Student: What surface does this minibinder cover on FliW, the flagellar assembly factor from Oscillospiraceae?

Target: METLTRDFGTVTYQRKDVIEFVEPIYGFNEYKKFILLCDQEIGPQFAWLQSLEEPELCFILTNPDIVDPTYKENIPESACKVTGSNVCECWSMTAIPENFADATINLKSPILISQSSHKAAQVILDADYPVRCPIKKQAKEGTGKC

Starting binder: MLSESDIRRIVREALEELGEDSEEVFEVMYNFARAFFGEDNFDEYEDDEEALKEEIKALYRLYRRVR

Modelled complex:
């Protein structure tokens, strides 16, 4: 299967690669089908959630382990179960403003993707996480705070 | 320990190796690198400036893809 994308040109994907949102990304309720793209030269800590329905709609996701290596283990099971699964990949929505040094990730409302079904959801966590957490690489013994 | 001038040099070298010579982009990338790594993380690279340079190149490629 092929799709046109603004930033990656024509991309080939398989039906099994399709991510379907059962709880939509906030503000983008009409867009439910995505694929996750990686750039080998940038590396695995960033990914692009590309809409299959709108070539110009693409979200940058960041691995929250960069800023807080304990974050993923503290995601409650009830959050992952929104996808219908007990085991999910966890990504943070990335905001990159005009000044790149002010880039942030959203730790309050992660993107959860079921590892078995690829159904996904954006969920809001009850814990007191920041919506705008600076992207700062975690030192080995430090905890990244926003 | 890597000084501020060491970090500026490494950022400059990384950008030049990728064909980027804009002073405006250099300032953006220097500030981004400072925010991303923080002062504590630069010390992890004091014995391996090439590793730091390669990570900076990855951040520049992220910048270019977004822009």
């Amino acid at each position: 299967m092929e799709t046109l994308t603004r930033d990656f040109g024509t991309v080939t994907y398989q039906r099994k690669d399709v991510i379907e949102f059962v709880e939509p990304i906030y503000g983008f309720n009409e867009y439910k089908k995505f694929i996750l793209l990686c750039d080998q030269e940038i590396g695995p800590q960033f990914a692009w959630l590309q809409s299959l329905e709108e070539p110009e709609l693409c979200f940058i996701l960041t691995n929250p382990d960069i800023v807080d290596p304990t974050y993923k283990e503290n995601i409650p099971e009830s959050a992952c179960k929104v996808t219908g699964s007990n085991v999910c990949e966890c990504w943070s929505m990335t905001a990159i403003p005009e000044n790149f040094a002010d880039a942030t990730i959203n730790l309050k409302s992660p993107i959860l993707i079921s590892q078995s079904s690829h159904k996904a959801a954006q969920v809001i966590l009850d814990a007191d996480y920041p919506v705008r957490c600076p992207i700062k690489k975690q030192a080995k013994e430090g905890t990244g705070k926003c | 320990m890597l000084s501020e001038s060491d970090i500026r040099r490494i950022v400059r070298e990384a950008l030049e190796e990728l064909g980027e010579d804009s002073e405006e982009v250099f300032e953006v990338m220097y500030n981004f690198a400072r925010a991303f790594f923080g002062e504590d993380n630069f010390d992890e690279y004091e014995d391996d400036e090439e590793a730091l340079k390669e990570e900076i190149k990855a951040l520049y490629r992220l910048y270019r893809r977004v822009r």

Tutor: It covers a hydrophobic patch including the target's Ile42, Phe46, Trp48, Ile60, Ile96 and Phe100, bordered by Asp39, Glu41 and Lys137. All structures and binding effects here are computed, not measured. Each mutant is compared with the template, the best design so far. Substituted residues are the binder's, and the partners they touch are the target's.

Student: What happens with p.Phe37Glu and p.Val66Gln?

Tutor: Phe37 lies against Lys137, and Val66 against Ile60, Ile96 and Phe100. The mutant is less likely to bind, by the model, and has no reliable placement. Polar glutamine may suit that greasy patch poorly, though losing the Phe37 ring could also matter.

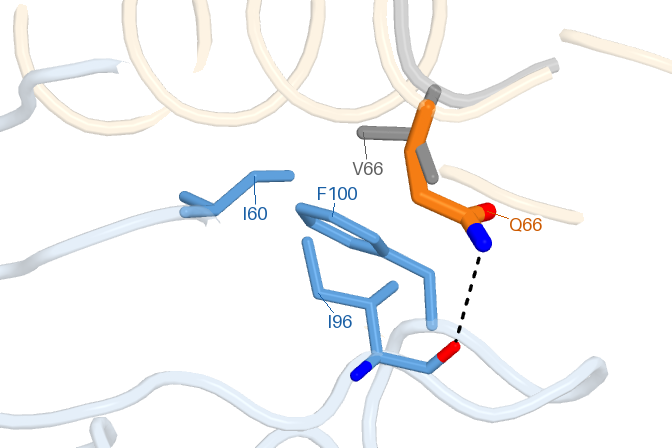
The binder's p.Val66Gln is shown near target Ile60, Ile96 and Phe100, with the old side chain gray, the new one orange and target residues blue. Each close-up shows one of several predicted models, with close polar atoms joined by dashes; the text goes by what most predictions agree on, which may be fewer bonds.

Student: And p.Phe36Trp, p.Leu62Tyr and p.Arg67Gln?

Tutor: Phe36 touches target Ile66, Ile135 and Lys137, whose backbone it hydrogen-bonds through its own. Leu62 meets Ile42, Phe46 and Trp48, while Arg67 has no steady partner. Predicted binding is weaker, and the pose is uncertain. Either larger ring might crowd its site.

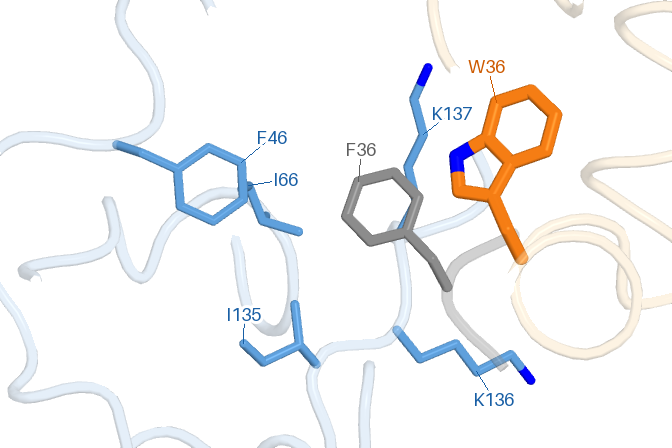
Overlaid on the template's pose, p.Phe36Trp appears with target Phe46, Ile66 and Ile135 to Lys137.

Student: What about p.Phe37Tyr, p.Tyr45Arg and p.Glu55Arg?

Tutor: All three original residues engage Lys137: Phe37 by packing, Tyr45 by a hydrogen bond, Glu55 by a salt bridge. This mutant is predicted to bind more weakly, with no dependable pose. The added positive charges probably repel the lysine.

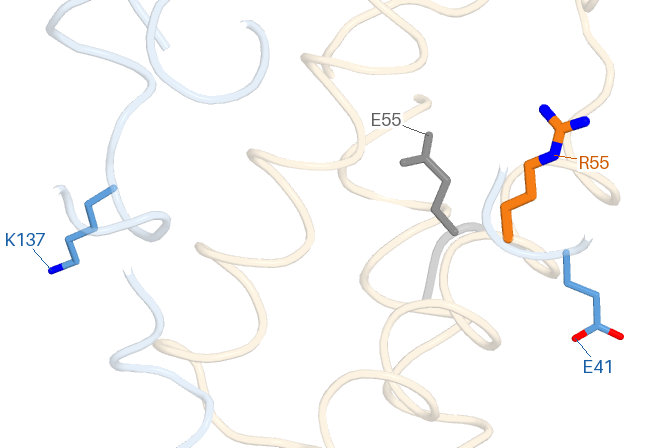
Here p.Glu55Arg is drawn with target Glu41 and Lys137.

Student: Suppose we combine p.Phe37Trp and p.Asn41His?

Tutor: Phe37 rests on Lys137, while Asn41 hydrogen-bonds to that lysine's backbone and touches Ala139. By the model, the mutant is less likely to bind, and its position is unresolved. Space beside this target loop may be limited.

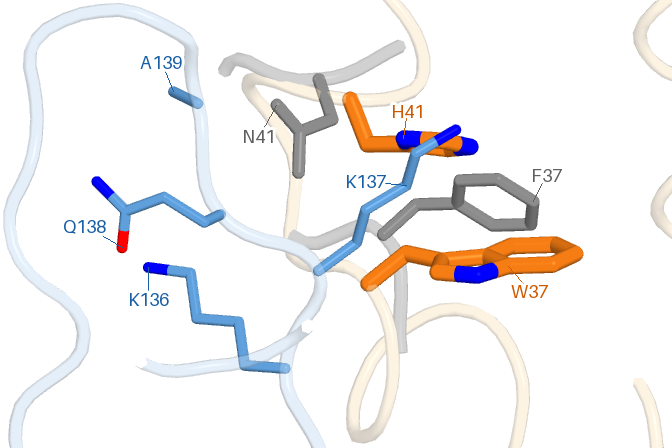
Overlaid on the template's pose, p.Asn41His and p.Phe37Trp appear with target Lys136 to Ala139.

Student: How about p.Val28Ile, p.Asn31His, p.Phe32Asp and p.Arg65Tyr?

Tutor: Val28 grazes Phe100, Asn31 grazes Ala101, and Phe32 sits against Phe100. Arg65 touches Phe8, Ile42 and Trp48 and pairs with Asp39. The mutant is expected to bind more weakly and lacks a convincing pose. Aspartate is a poor partner for a phenyl ring, and tyrosine cannot form a salt bridge; either could contribute.

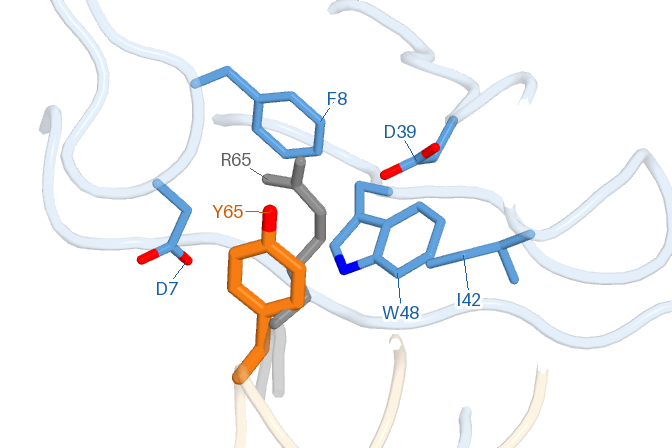
Overlaid on the template's pose, p.Arg65Tyr appears with target Asp7, Phe8, Asp39, Ile42 and Trp48.

Student: What does p.Arg61Leu do alone?

Tutor: Arg61, in helix 4, lies against target Glu41 and Ile42, forming a salt bridge with the glutamate. The mutant is predicted to bind more tightly and becomes the template. Leucine keeps both packing partners, and the binder's Arg67 now reaches Phe100. An exposed salt bridge competes with water, so nonpolar cover for Ile42 may be worth more.

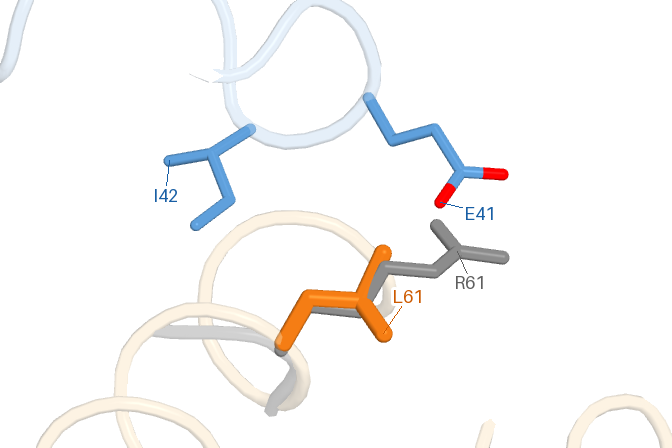
Here p.Arg61Leu is drawn with target Glu41 and Ile42.

Student: And p.Phe32Ile and p.Ala58Met, with the reversal p.Leu61Arg?

Tutor: Phe32 touches Phe100, Ala58 touches Ile42, and Leu61 touches Glu41 and Ile42. Predicted binding is about the same, so the template stays. Ile32 adds Ala101 and Met58 adds Phe46, while Arg61 keeps only Glu41. The extra packing may offset the loss of leucine.

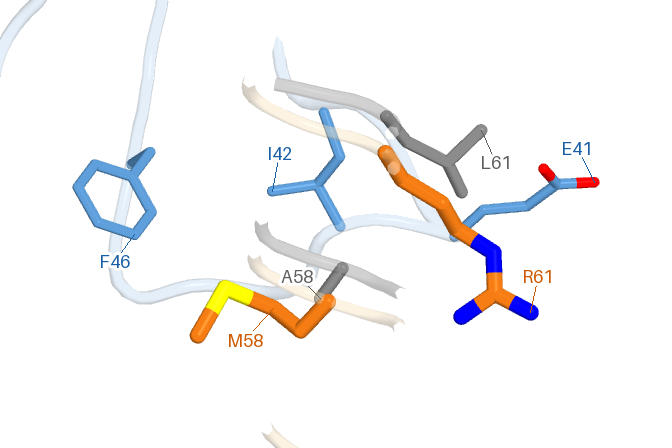
Both p.Leu61Arg and p.Ala58Met are shown with target Glu41, Ile42 and Phe46.

Student: What about p.Phe36Trp, p.Tyr63Trp, p.Arg65Thr and p.Arg67His?

Tutor: Phe36 holds target Ile66, Ile135 and Lys137, and Tyr63 meets Phe100. Arg65 engages Asp7, Phe8, Asp39 and Trp48. Arg67 touches Phe100 and hydrogen-bonds to the backbone of Pro97 and Glu98. The mutant is far less likely to bind, by the model, with no credible pose. Shorter side chains probably cannot replace the arginines' bonds, and Trp36 is again suspect.

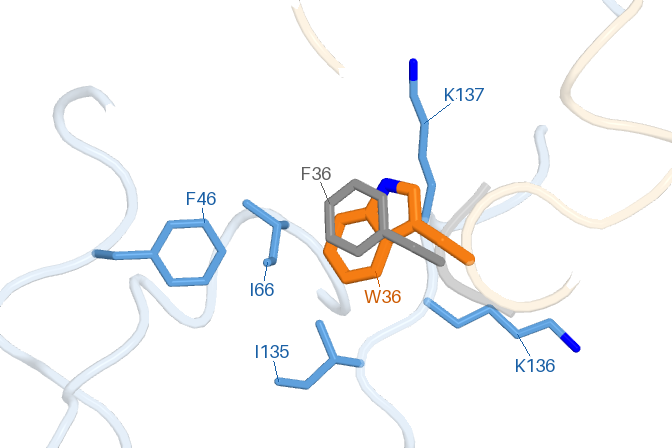
Here p.Phe36Trp is drawn with target Phe46, Ile66 and Ile135 to Lys137.

Student: And p.Asn31Ile, p.Phe36Ile, p.Asn41Ile and p.Arg67His?

Tutor: Asn31 brushes Ala101, Phe36 and Asn41 both bond to the Lys137 backbone, and Arg67 reaches Pro97, Glu98 and Phe100. Predicted binding is much weaker, without a settled pose. Branched isoleucines may fit badly along the Lys137 loop, though no substitution is isolated.

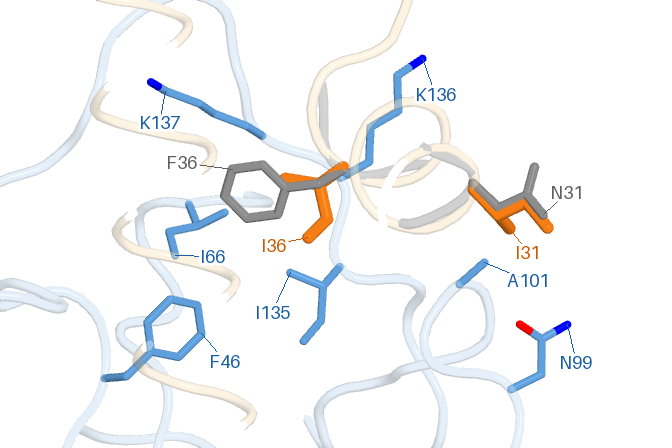
Overlaid on the template's pose, p.Phe36Ile and p.Asn31Ile appear with target residues including Ala101, Ile135 and Lys137.

Student: What comes of p.Leu59Phe and p.Tyr63Trp?

Tutor: Leu59 has no steady partner, and Tyr63 lies against Phe100. This mutant is more likely to bind, by the model, and is the new template. Phe59 reaches Phe46, Phe100 and Ile135, plausibly filling unused hydrophobic space, while Trp63 stays on Phe100. The pose shifts: binder Met29 gains Phe100, and binder Tyr45 loses its hydrogen bond to Lys137.

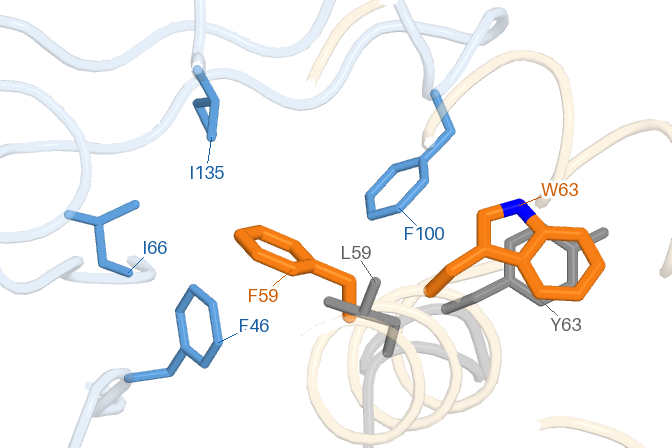
Both p.Leu59Phe and p.Tyr63Trp are shown with target Phe46, Ile66, Phe100 and Ile135.

Student: How about p.Val28Ile, p.Ala35Val, p.Phe36Tyr and p.Arg67Gln?

Tutor: Val28 grazes Phe100, and Ala35 grazes Ala101, Ile135 and Lys136. Phe36 meets target Ile66 and Ile135 through Lys137, while Arg67 is now unengaged. The mutant is predicted to bind more tightly, so all four carry forward. Val35 packs against Lys136, a possible source of the gain. Tyr36 preserves the ring's contacts and the backbone bond, and Ile28 and Gln67 add no steady contact.

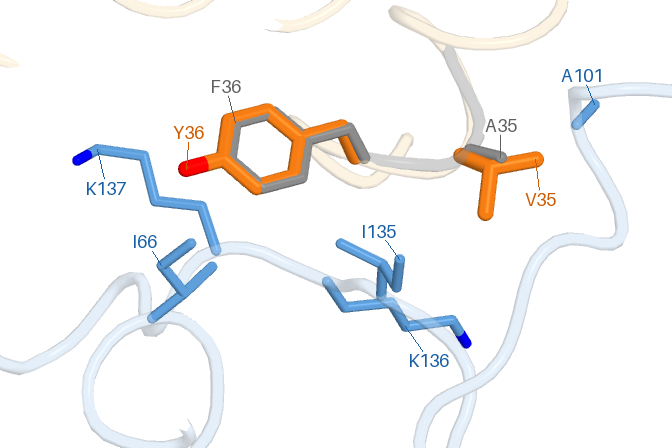
Both p.Phe36Tyr and p.Ala35Val are shown with target Ile66, Ala101 and Ile135 to Lys137.

Student: And p.Phe37Ile, p.Tyr45Thr and p.Leu62Asn?

Tutor: Phe37 and Tyr45 flank Lys137, and Leu62 nestles among Phe46, Trp48, Ile60 and Ile96. By the model, this mutant is much less likely to bind, and no clear pose emerges. It probably suffers from burying a polar amide and removing the rings around the lysine.

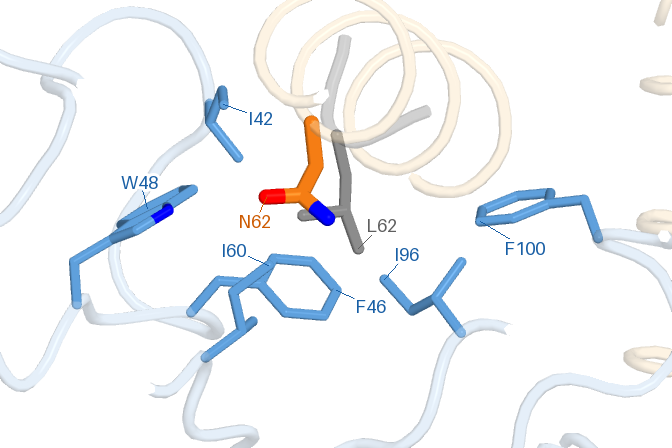
Overlaid on the template's pose, p.Leu62Asn appears with target residues including Phe46, Trp48, Ile60 and Ile96.

Student: What about p.Asn31Tyr, p.Asp43Leu, p.Glu55Trp and p.Leu62Lys?

Tutor: Asn31 skims Ala101, Asp43 has no steady partner, Glu55 pairs with Lys137, and Leu62 occupies the hydrophobic patch by Trp48. The mutant is predicted to bind far more weakly, its placement uncertain. Burying lysine's charge is likely costly, and tryptophan forfeits the salt bridge.

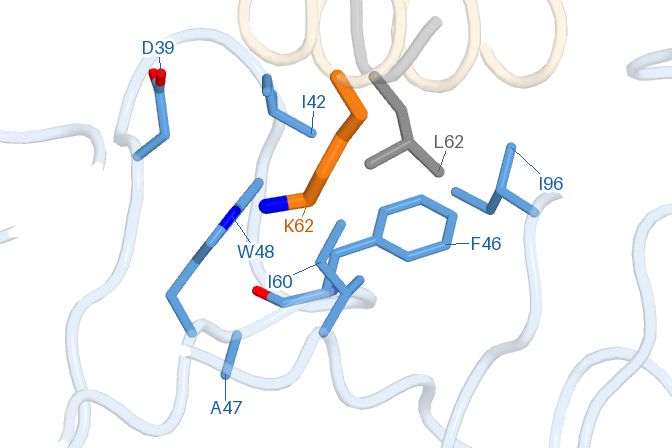
Overlaid on the template's pose, p.Leu62Lys appears with target residues including Phe46, Trp48, Ile60 and Ile96.

Student: Suppose we take p.Asp21Ser, p.Ala58Lys and p.Val66Ala?

Tutor: Asp21 makes no steady contact, Ala58 brushes Ile42, and Val66 touches Ile96. Predicted binding is tighter, making this the template. Lys58 leans on Ile42, presumably through its hydrocarbon stem, Ala66 still meets Ile96, and Ser21 stays free. Binder Asn41 regains its bond to the Lys137 backbone, although binder Glu24 nears the like-charged Glu98. The credit cannot be divided.

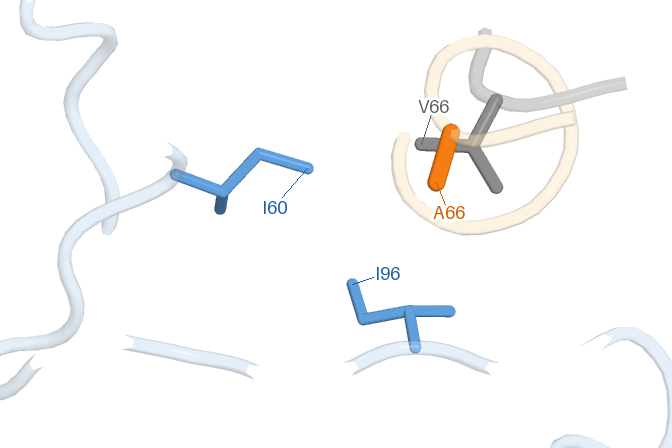
Here p.Val66Ala is drawn with target Ile60 and Ile96.

Student: And p.Met1Gly, p.Asn41Gly and p.Lys53Arg?

Tutor: Only Asn41 has a steady partner, packing against Lys137 and bonding to its backbone. The mutant is more likely to bind, by the model, and takes over as template. None of the new residues touches the target steadily, so contacts do not explain the gain. The asparagine's bond appears dispensable here.

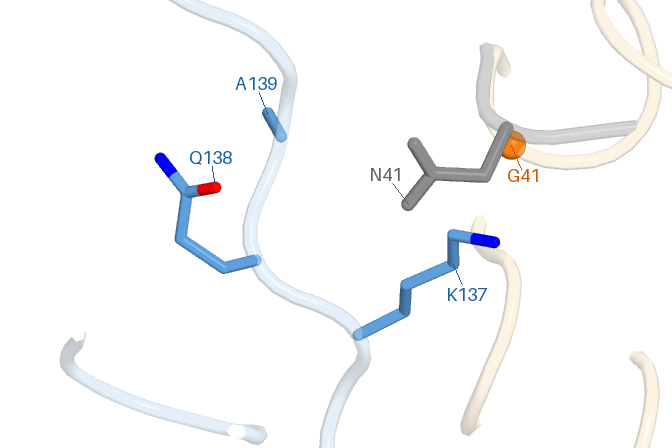
Here p.Asn41Gly is drawn with target Lys137, Gln138 and Ala139.

Student: What happens with p.Lys58Glu, p.Leu62Ala and p.Ala66Pro?

Tutor: Lys58 touches Ile42, Ala66 touches Ile96, and Leu62 touches both, plus Phe46 and Trp48. Much weaker binding is predicted, with no trustworthy pose. Alanine may leave a cavity, proline may distort the helix, and glutamate may repel target Glu41.

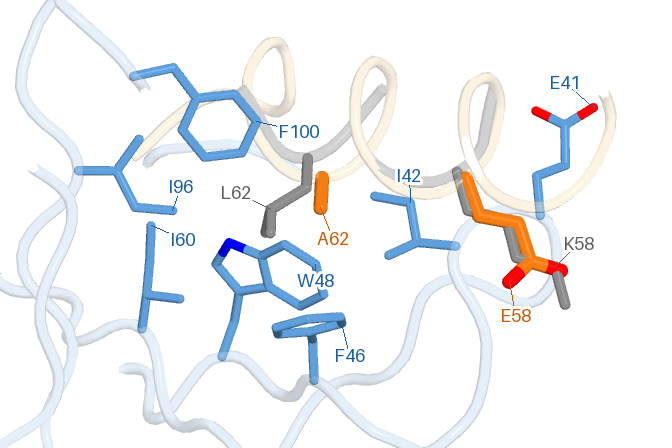
Overlaid on the template's pose, p.Leu62Ala and p.Lys58Glu appear with target residues including Glu41, Ile42, Phe46 and Trp48.

Student: How about p.Met29Phe and p.Glu55Leu?

Tutor: Met29 lies against Phe100, while Glu55 now only grazes Lys137. The mutant is far less likely to bind, by the model, and its pose is undetermined. A rigid ring might crowd Phe100, or the negative charge might matter even without close contact.

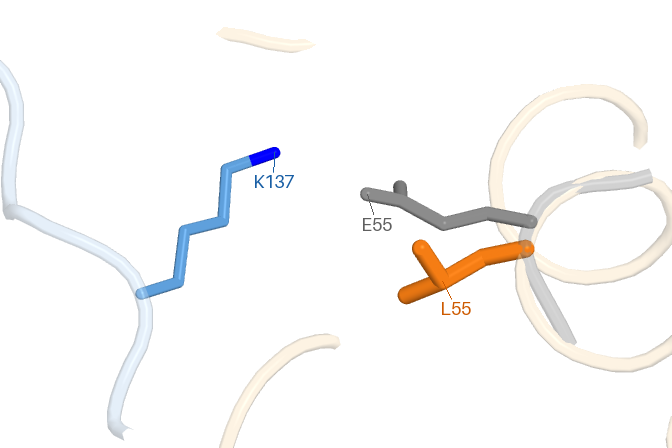
Overlaid on the template's pose, p.Glu55Leu appears with target Lys137.

Student: Which design is best overall?

Tutor: The template that gained p.Met1Gly, p.Asn41Gly and p.Lys53Arg. It is predicted to bind far more tightly than the starting binder, with a confidently modelled interface.

Final binder: GLSESDIRRIVREALEELGESSEEVFEIMYNFARVYFGEDGFDEYEDDEEALREEIKKFYLLWRRAQ

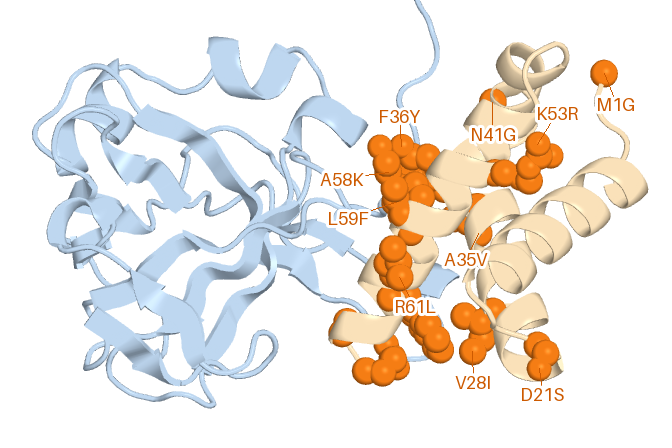
The final complex shows the target in pale blue and the binder in pale orange, with side chains that differ from the start as orange spheres.

Student: So what does this target want from a binder?

Tutor: The predictions favor a hydrophobic face on helix 4: Leu62 against Ile42, Phe46, Trp48 and Ile96, Leu61 over Ile42, and aromatic Phe59 and Trp63 against Phe100. On helix 2, binder Met29 and Phe32 also cover Phe100, and Val35 meets Ala101 and Lys136. Position 66 suits a small nonpolar residue, and Arg65 pairs with Asp39.

Around the target's Lys137, they favor phenylalanine or tyrosine at binder position 36 with its backbone bond, the rings of Phe37 and Tyr45, and nearby acids: Glu55, and Glu44, which forms the salt bridge in the final design.

They argue against replacing binder Leu62, Phe37, Glu55 or Arg65, against tryptophan or isoleucine at 36, glutamine or proline at 66, and positive charge facing Lys137. Those substitutions all came in combinations, so each individual warning remains an inference.